# Fitting an antibody to a Cro/CI family regulator

Our target is a Cro/CI family transcriptional regulator, or possibly one domain of it. The site is a largely helical surface toward its C-terminal end, where hydrophobic and charged side chains sit together.

Target sequence: MDLKTYLAAERGRLVALSRAIDAHASDVSRWASGERPVPIPFGLPIERETGGQVTRLEMFSPLVIKRVWPELAEAKEGA

Starting antibody Fv: VH: QVQLVQSGAEVKKPGASVKVSCKASGYTSRPAYMNWMRQAPGQGLEWMGWIFNKYDARKYADKFQGRVTFTLDTSISTAYMELSRLRSDDTAVYYCARLDFEDNYIKYWGQGTLVTVSS VL: DVVMTQSPLSLPVTLGQPASISCRSSQSLVDIDGINWLHWYLQKPGQSPQLLIYKASNRASGVPDRFSGSGSGTDFTLKISRVEAEDVGVYYCMQSIYNYLTFGQGTKLEIK

Modelled complex:
């Protein structure tokens, strides 16, 4: 799911996630609304803290994935 | 190279659901986003979202969040779009379109599926 | 979210004459490598859209030389040097620089 949907699904998620990833709640809210892009260093922390409910593929463009996390687009043939 | 063949036209009543299939053939093993668009009669193209083919990732346009579900059956190379709680303004031609990760633009479109919602 | 604005929305053209379609985006479509992620599609009457131009200026396979794309950043243009009868349809610009796609409103090209 996208970050906006995740945060809206349960009260208190914005504050909890913000604290867990060491970000201001106002910044996380702006990332979720699309007003600002999610910064690359927060990609994996958000994915981990949401238990994989919000993935880096859902937060970032294919261009960013190709440059920073190309392994995410590869087939999971032996994994 | 890749062909996308969609299921046939559907007529539905308001409040029902519809599930459109999109079968891919050719070089379908590559990482790709299956995008879904719709086009109301005489209107422009409207993006509904995508589903990725290599692991569990989906994105829905805000307008359709909560009403649309994308699924894949990789054993038969088929993507599905299900739209629930249909309204008359959901009458449109629905398209699947494949965006290969390596290219990052759409090269292949399905033929379209007319969904008519009327009482 | 990015807004894609096409101009004109209706384009009647005399056969054999040039045509020009503008696409403007509310945000830049150029990436760090200088690639513009703006594409052009033609939807002929009764058909699915088909790719004409990718990455602002590259003609897709089988697209005639009379089609050309130009522009960078937020302003893009599709040109047809000599309109033929088979060019009739609706032209769409589309961006793919983000994790979502956006189409322009479409430009309907008709022969006068």
């Amino acid at each position: 799911m996208d970050l906006k949907t995740y945060l809206a699904a349960e009260r208190g998620r914005l504050v909890a996630l913000s604290r867990a990833i060491d970000a201001h709640a106002s910044d996380v809210s702006r990332w979720a609304s699309g007003e600002r892009p999610v910064p690359i260093p927060f990609g994996l922390p958000i994915e981990r803290e949401t238990g994989g409910q919000v993935t880096r593929l859902e937060m970032f463009s294919p261009l960013v994935i190709k440059r920073v996390w190309p392994e995410l687009a590869e087939a999971k043939e032996g994994a | 190279q890749v062909q996308l063949v969609q299921s046939g036209a559907e007529v539905k009543k308001p409040g029902a659901s519809v599930k459109v299939s999109c079968k891919a053939s050719g070089y379908t093993s590559r990482p790709a986003y299956m995008n879904w668009m719709r086009q109301a009669p005489g209107q422009g193209l409207e993006w509904m979202g995508w589903i990725f083919n290599k692991y569990d990732a989906r994105k829905y346009a805000d307008k359709f969040q909560g009403r649309v579900t994308f699924t894949l059956d990789t054993s038969i190379s088929t993507a599905y779009m299900e739209l629930s709680r249909l309204r008359s303004d959901d009458t449109a031609v629905y398209y699947c379109a494949r965006l290969d990760f390596e290219d990052n633009y759409i090269k292949y479109w399905g033929q379209g599926t007319l969904v008519t919602v009327s009482s | 979210d990015v807004v894609m604005t096409q101009s004109p929305l209706s384009l009647p053209v005399t056969l054999g004459q040039p045509a020009s379609i503008s696409c403007r985006s509310s945000q830049s479509l150029v990436d760090i490598d200088g690639i513009n992620w703006l594409h052009w599609y033609l939807q002929k009457p009764g058909q699915s859209p088909q790719l004409l131009i990718y990455k602002a200026s590259n003609r897709a396979s089988g697209v005639p030389d009379r089609f050309s794309g130009s522009g960078s950043g937020t302003d893009f243009t599709l040109k047809i040097s000599r309109v033929e009868a088979e060019d009739v349809g609706v032209y769409y610009c589309m961006q793919s620089i983000y994790n979502y796609l956006t189409f322009g409103q479409g430009t309907k090209l008709e022969i006068k």

Every structure and binding effect here is a computed prediction, and none is an experimental finding. Numbering runs sequentially along each chain. Antibody residues are marked heavy or light, and all others belong to the target.

At the outset, heavy CDR-H2 covers Leu57 and Glu58, CDR-H3 lies against the stretch from Pro62 to Lys66, and the light chain reaches Glu58, Leu63 and Arg67. Each design is built on the best so far, which we call the working design.

## Around Leu57 and Leu63

Heavy Trp50 in CDR-H2 rests against Leu57 and Glu58, while light Asp31 in CDR-L1 grazes Leu63. If heavy W50Y and light D31N are the only differences, does binding stay the same?

No, predicted binding falls sharply. Heavy Tyr50 hydrogen-bonds to the Leu57 backbone and light Asn31 settles against Leu63, but light Asp33 loses its salt bridge to Arg67. A hydrogen bond may be poor compensation for tryptophan's broad surface, though either change could be responsible.

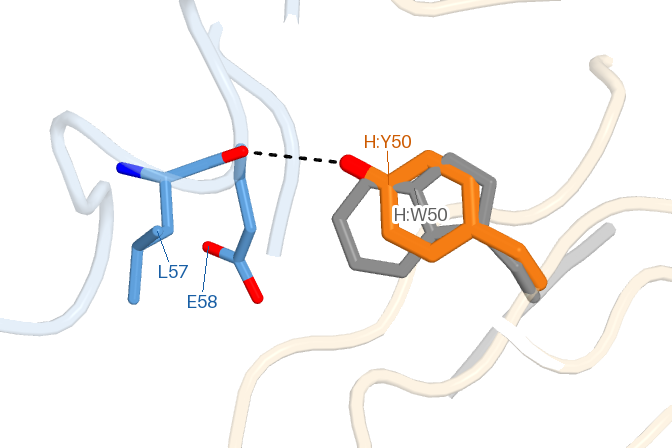
Heavy W50Y beside Leu57 and Glu58, with the old side chain gray, the new one orange and target residues blue. Dashes in these pictures mark polar contacts in a single prediction; a bond that most other predictions lack is treated as absent in the text.

Heavy Phe52 in CDR-H2 touches Leu57 and Ala73, and light Ile97 in CDR-L3 brushes Ser61 and Leu63. How would an antibody carrying heavy F52M and light I97L fare?

Worse, by prediction. Light Leu97 stays peripheral and heavy Met52 finds no lasting contact. Hydrogen bonds form to the backbone of Leu72 and Glu74, but heavy Pro31 leaves Ala73 and heavy Glu102 loses its salt bridge to Lys66. A flexible methionine may fill the ring's space poorly, although the pair leaves the cause open.

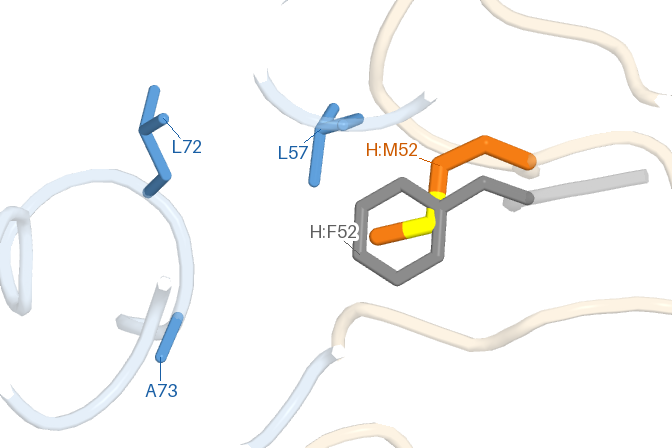
Heavy F52M with Leu57, Leu72 and Ala73.

Light Trp37, a framework residue, leans on Leu63. Would light W37Y bind less well than the working design?

No, it is expected to bind about as well, and we keep the tryptophan. Tyrosine still meets Leu63, the Arg67 salt bridge passes from light Asp33 to light Asp31, and heavy Asn104 slips off Pro62. A smaller aromatic ring seems sufficient here.

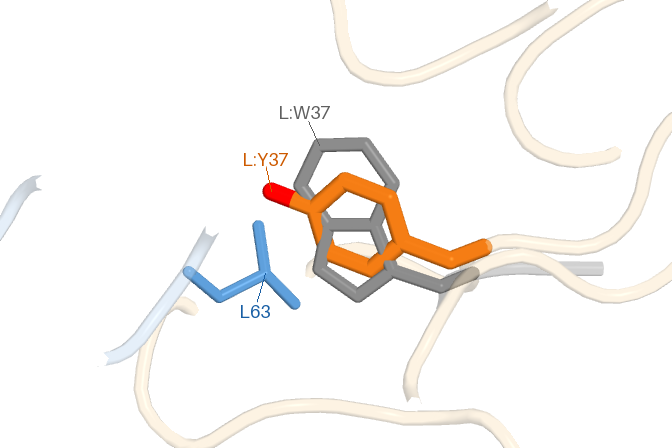
Light W37Y next to Leu63.

## CDR-H3 and the Pro62 patch

Heavy Lys107 in CDR-H3 has no consistent contact with the target. Does heavy K107Q strengthen binding?

No, modelled binding weakens. Glutamine also stays clear of the target, while heavy Lys54 gains Ala73 and heavy Gln65 gains Thr5. These contacts do not explain the loss.

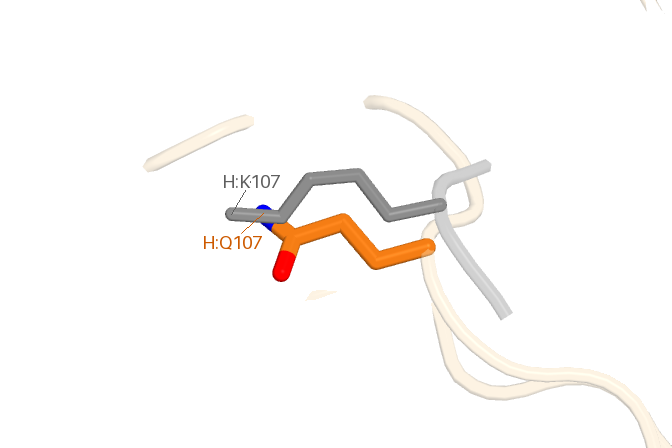
Heavy K107Q, with no target residue near enough to draw.

In the same loop, heavy Asn104 sits against Pro62 and Leu63. What is your estimate: does heavy N104R improve, impair or maintain binding?

It likely impairs binding severely. The prediction gives no reliable placement, so we have no new contacts to read. Perhaps a long, charged side chain cannot fit against this nonpolar patch.

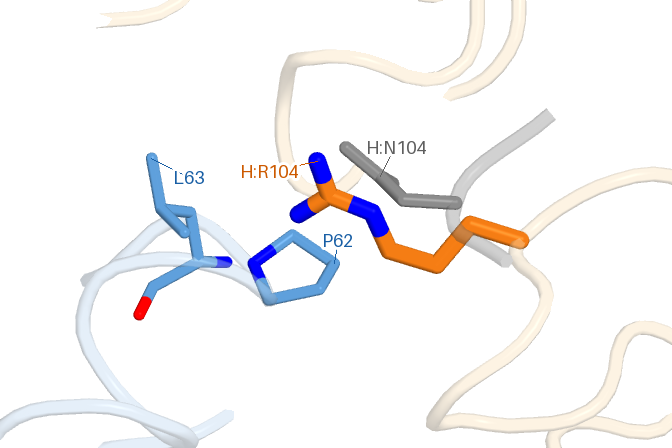
Heavy N104R with Pro62 and Leu63.

Heavy Tyr33 in CDR-H1 also presses on Pro62. Is heavy Y33V an improvement or a liability?

It is a large predicted liability, and again the bound arrangement is uncertain. Aromatic rings often stack well on proline, and valine is probably too short to substitute.

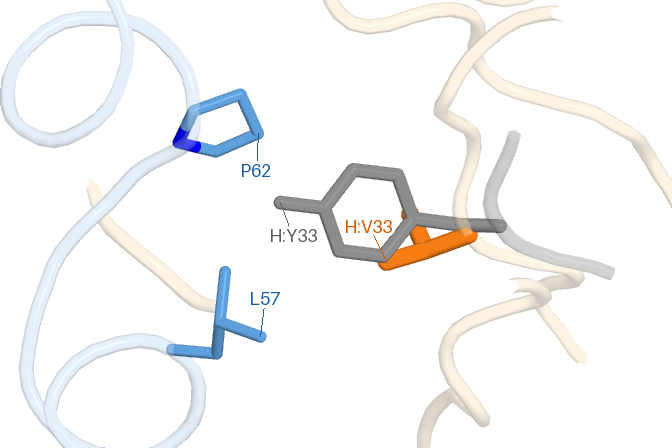
Heavy Y33V with Leu57 and Pro62.

## The edges at Ala73 and Arg67

Heavy Pro31 in CDR-H1 touches Ala73, and light Asp33 in CDR-L1 pairs with Arg67. If we make only heavy P31A and light D33Q, does binding stay the same?

No, predicted binding increases, and both changes enter the working design. Heavy Ala31 keeps Ala73, while light Gln33 only skims Arg67. Heavy Tyr33 now reaches Leu57, heavy Lys54 reaches Ala73, and heavy Tyr55 reaches Glu47. Removing proline's constraint may let the heavy loops settle closer, but we cannot credit either change alone.

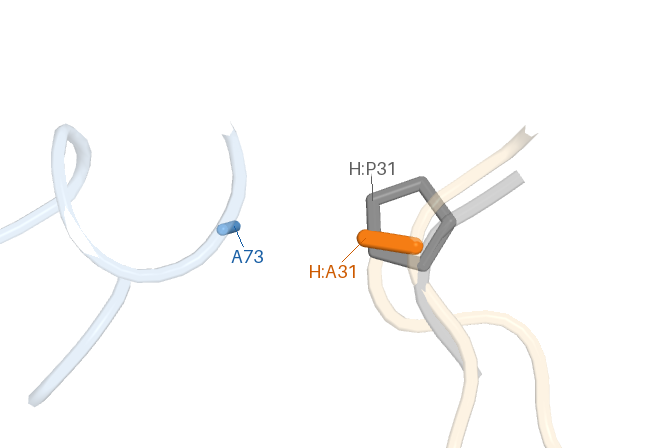
Heavy P31A beside Ala73.

Heavy Lys54 in CDR-H2 now lies along Ala73 and Ala75, and light Tyr98 in CDR-L3 grazes Ser61 and Pro62. How would heavy K54R with light Y98F fare?

Worse than the working design, the prediction says. Light Phe98 remains marginal, and heavy Arg54 keeps only Ala75. Heavy Asn104 gains Leu63, but heavy Tyr33 loses Leu57 and heavy Tyr55 loses its packing against Glu47 and Thr55. Arginine's bulkier tip may disturb its neighbours.

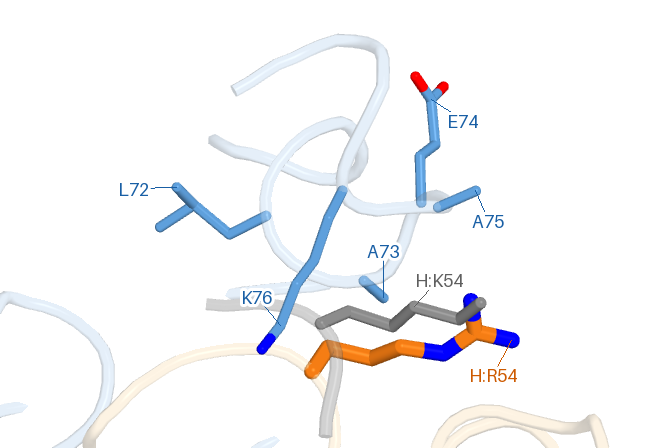
Heavy K54R along the stretch from Leu72 to Lys76.

In CDR-L1, light Ile32 and light Gln33 both just reach Arg67. Would light I32S with light Q33D bind less well?

No, computed binding is about equal, so the working design stands. Light Ser32 brushes Arg67 and light Asp33 restores the salt bridge. This hints that heavy P31A mattered more in the earlier gain, though the serine clouds the comparison.

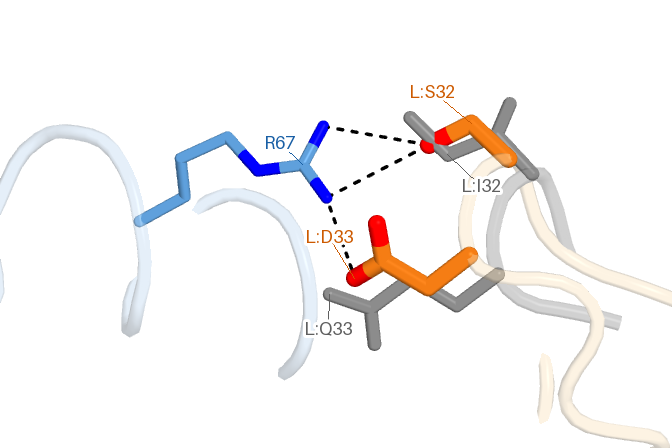
Light I32S and light Q33D near Arg67.

Now take light Ile32 alone, with its glancing contact on Arg67. Does light I32D strengthen binding?

No, predicted binding stays about the same, and isoleucine remains. The aspartate does form a salt bridge with Arg67, but the attraction may only repay the cost of pulling water off both charges.

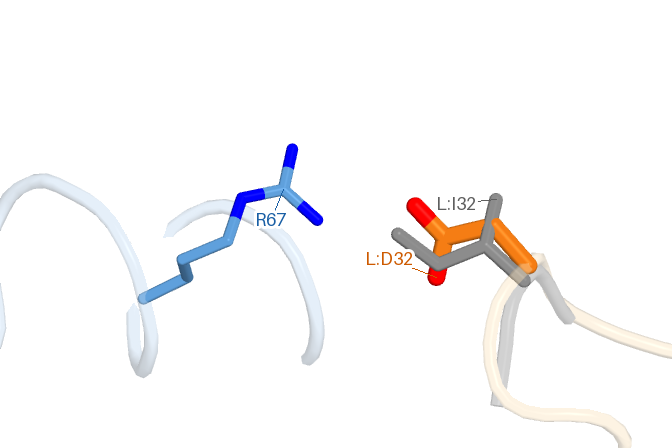
Light I32D near Arg67.

## Around Glu58 and the target's tail

Heavy Asp56 in CDR-H2 lightly touches Thr55, Glu58 and Gly78, while light Trp37 covers Leu63. Would you expect heavy D56L with light W37M to improve, impair or maintain binding?

The pair is predicted to impair it greatly, and neither new residue can be placed with confidence. The aspartate may support its loop's shape, or Leu63 may need an aromatic partner.

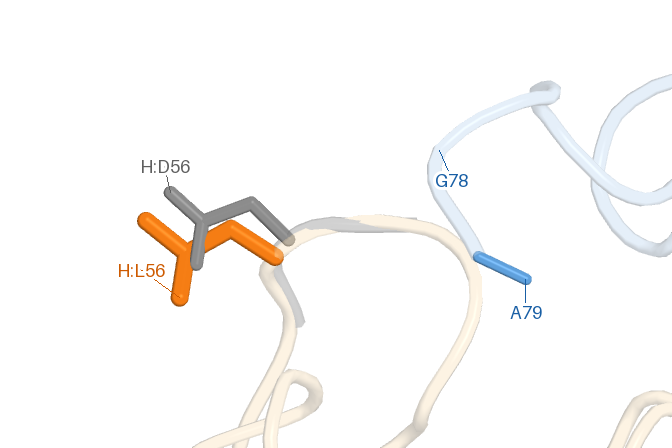
Heavy D56L with Gly78 and Ala79.

Light Asn99 in CDR-L3 hydrogen-bonds to the Glu58 backbone and rests on Phe60. Does light N99V help, or is it a liability?

It is a predicted liability. Valine nestles against Glu58 and Phe60, but its side chain cannot hydrogen-bond, which probably leaves a backbone group without a partner.

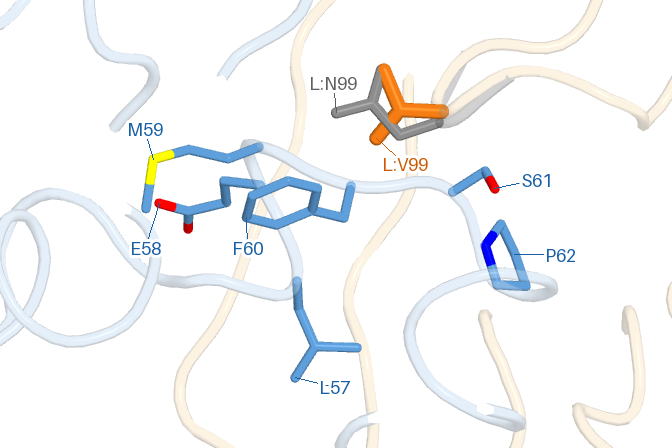
Light N99V beside the stretch from Leu57 to Pro62.

Return to heavy Asp56, at the fringe of Thr55, Glu58 and Gly78, and light Trp37 on Leu63. With only heavy D56R and light W37Q, does binding hold steady?

No, modelled binding drops steeply. Heavy Arg56 finds no stable partner, although light Gln37 still meets Leu63. Heavy Tyr33 loses Leu57, heavy Lys54 loses Ala73, and heavy Tyr55 loses its hydrogen bond to Glu47. The heavy loops may have shifted, but the two positions again change together, so we cannot divide the blame.

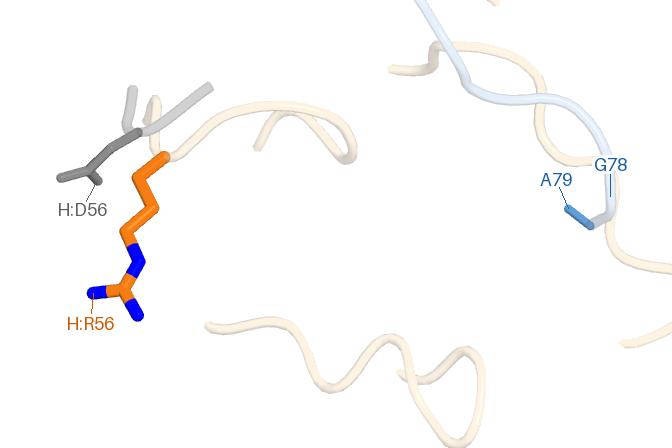
Heavy D56R with Gly78 and Ala79.

Heavy Arg58 in CDR-H2 bonds through its backbone to the target's Glu58, and light Asn99 holds the Glu58 backbone and touches Phe60. How would heavy R58Y with light N99S fare?

Far worse, by prediction. Heavy Tyr58 keeps its backbone bond and adds packing and a hydrogen bond at Met1. Light Ser99 only skims Glu58 and its neighbours. Like valine, serine loses the asparagine's hydrogen bond, a plausible shared cause, though removing the arginine may also cost something.

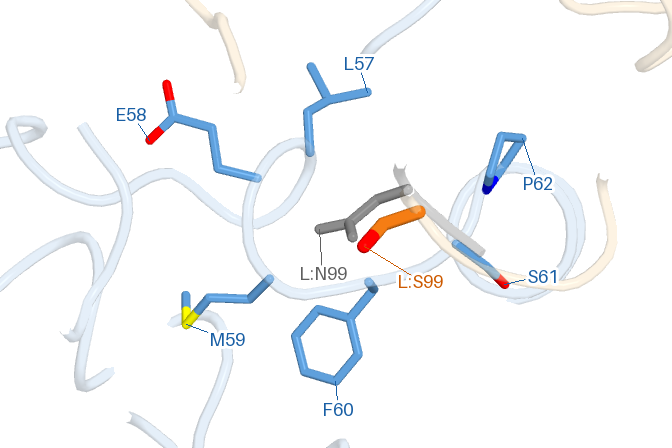
Light N99S beside the stretch from Leu57 to Pro62.

Consider heavy Lys54 again, lying on Ala73 and Ala75. Would heavy K54R by itself bind less well?

Yes, it is computed to bind less well, so this change needs no help from light Y98F to do harm. Arginine touches both alanines this time, and the contacts leave the preference for lysine unexplained.

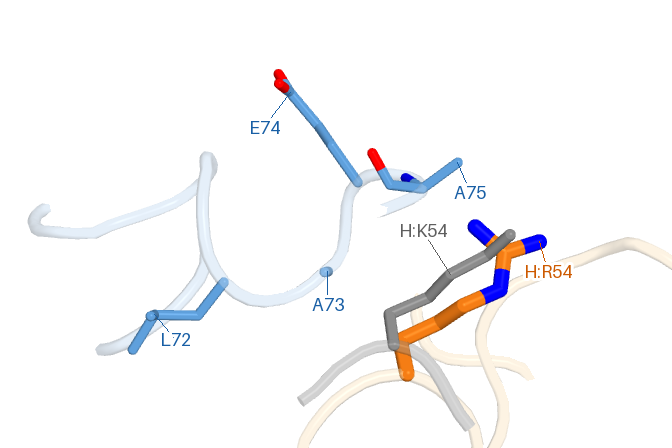
Heavy K54R with Leu72, Ala73, Glu74 and Ala75.

Next door, heavy Tyr55 hydrogen-bonds to Glu47 and lies against it, Thr55, Leu57 and Leu72. Does heavy Y55R strengthen binding?

Yes, predicted binding strengthens, and the change joins the working design. Arginine keeps Leu57 and Leu72, adds Lys76, and hydrogen-bonds to the backbone of Glu71 and Glu74. Heavy Asn104 gains Leu63, while heavy Tyr33 loses Leu57 and light Asn99 loses Phe60. Arginine's hydrocarbon stem probably serves the leucines while its positive tip suits the carbonyls exposed at a helix end.

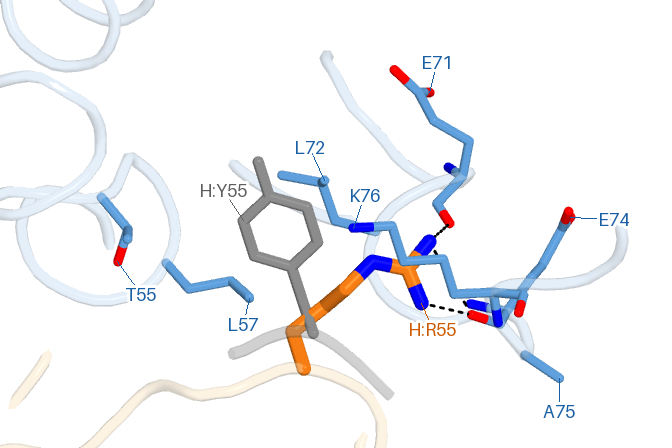
Heavy Y55R among Leu57, Glu71, Leu72, Glu74 and Lys76.

## The whole interface

The best design carries heavy P31A, heavy Y55R and light D33Q. It is predicted to bind far better than the start, with a confidently modelled interface.

Its sequence: VH: QVQLVQSGAEVKKPGASVKVSCKASGYTSRAAYMNWMRQAPGQGLEWMGWIFNKRDARKYADKFQGRVTFTLDTSISTAYMELSRLRSDDTAVYYCARLDFEDNYIKYWGQGTLVTVSS VL: DVVMTQSPLSLPVTLGQPASISCRSSQSLVDIQGINWLHWYLQKPGQSPQLLIYKASNRASGVPDRFSGSGSGTDFTLKISRVEAEDVGVYYCMQSIYNYLTFGQGTKLEIK

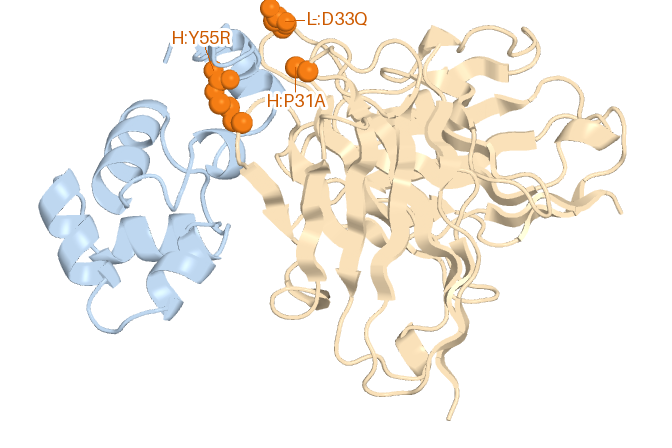
The final complex, with the target pale blue, the antibody pale orange and side chains that differ from the start as orange spheres.

So what does this target want? The predictions favor aromatic cover for its hydrophobic patches: heavy Trp50 and heavy Phe52 on Leu57, heavy Tyr33 on Pro62, and tryptophan or tyrosine at light 37 on Leu63. Heavy Phe101 also spans Pro62, Ile65, Lys66 and Ala73, though no design tests it.

Around that core, they favor side chains that hydrogen-bond to the target's backbone, namely arginine at heavy 55 and asparagine at light 99. They also favor alanine at heavy 31, introduced alongside glutamine at light 33, and keeping asparagine at heavy 104 and lysine at heavy 54 and heavy 107.

They argue against trading the core rings for nonaromatic side chains, placing arginine at heavy 54 or heavy 104, and replacing heavy Asp56 and light Trp37 together. The evidence for heavy 50, 52, 56 and 58 comes only from paired changes, so hold it more loosely. Adding a salt bridge to Arg67 brings no clear predicted gain.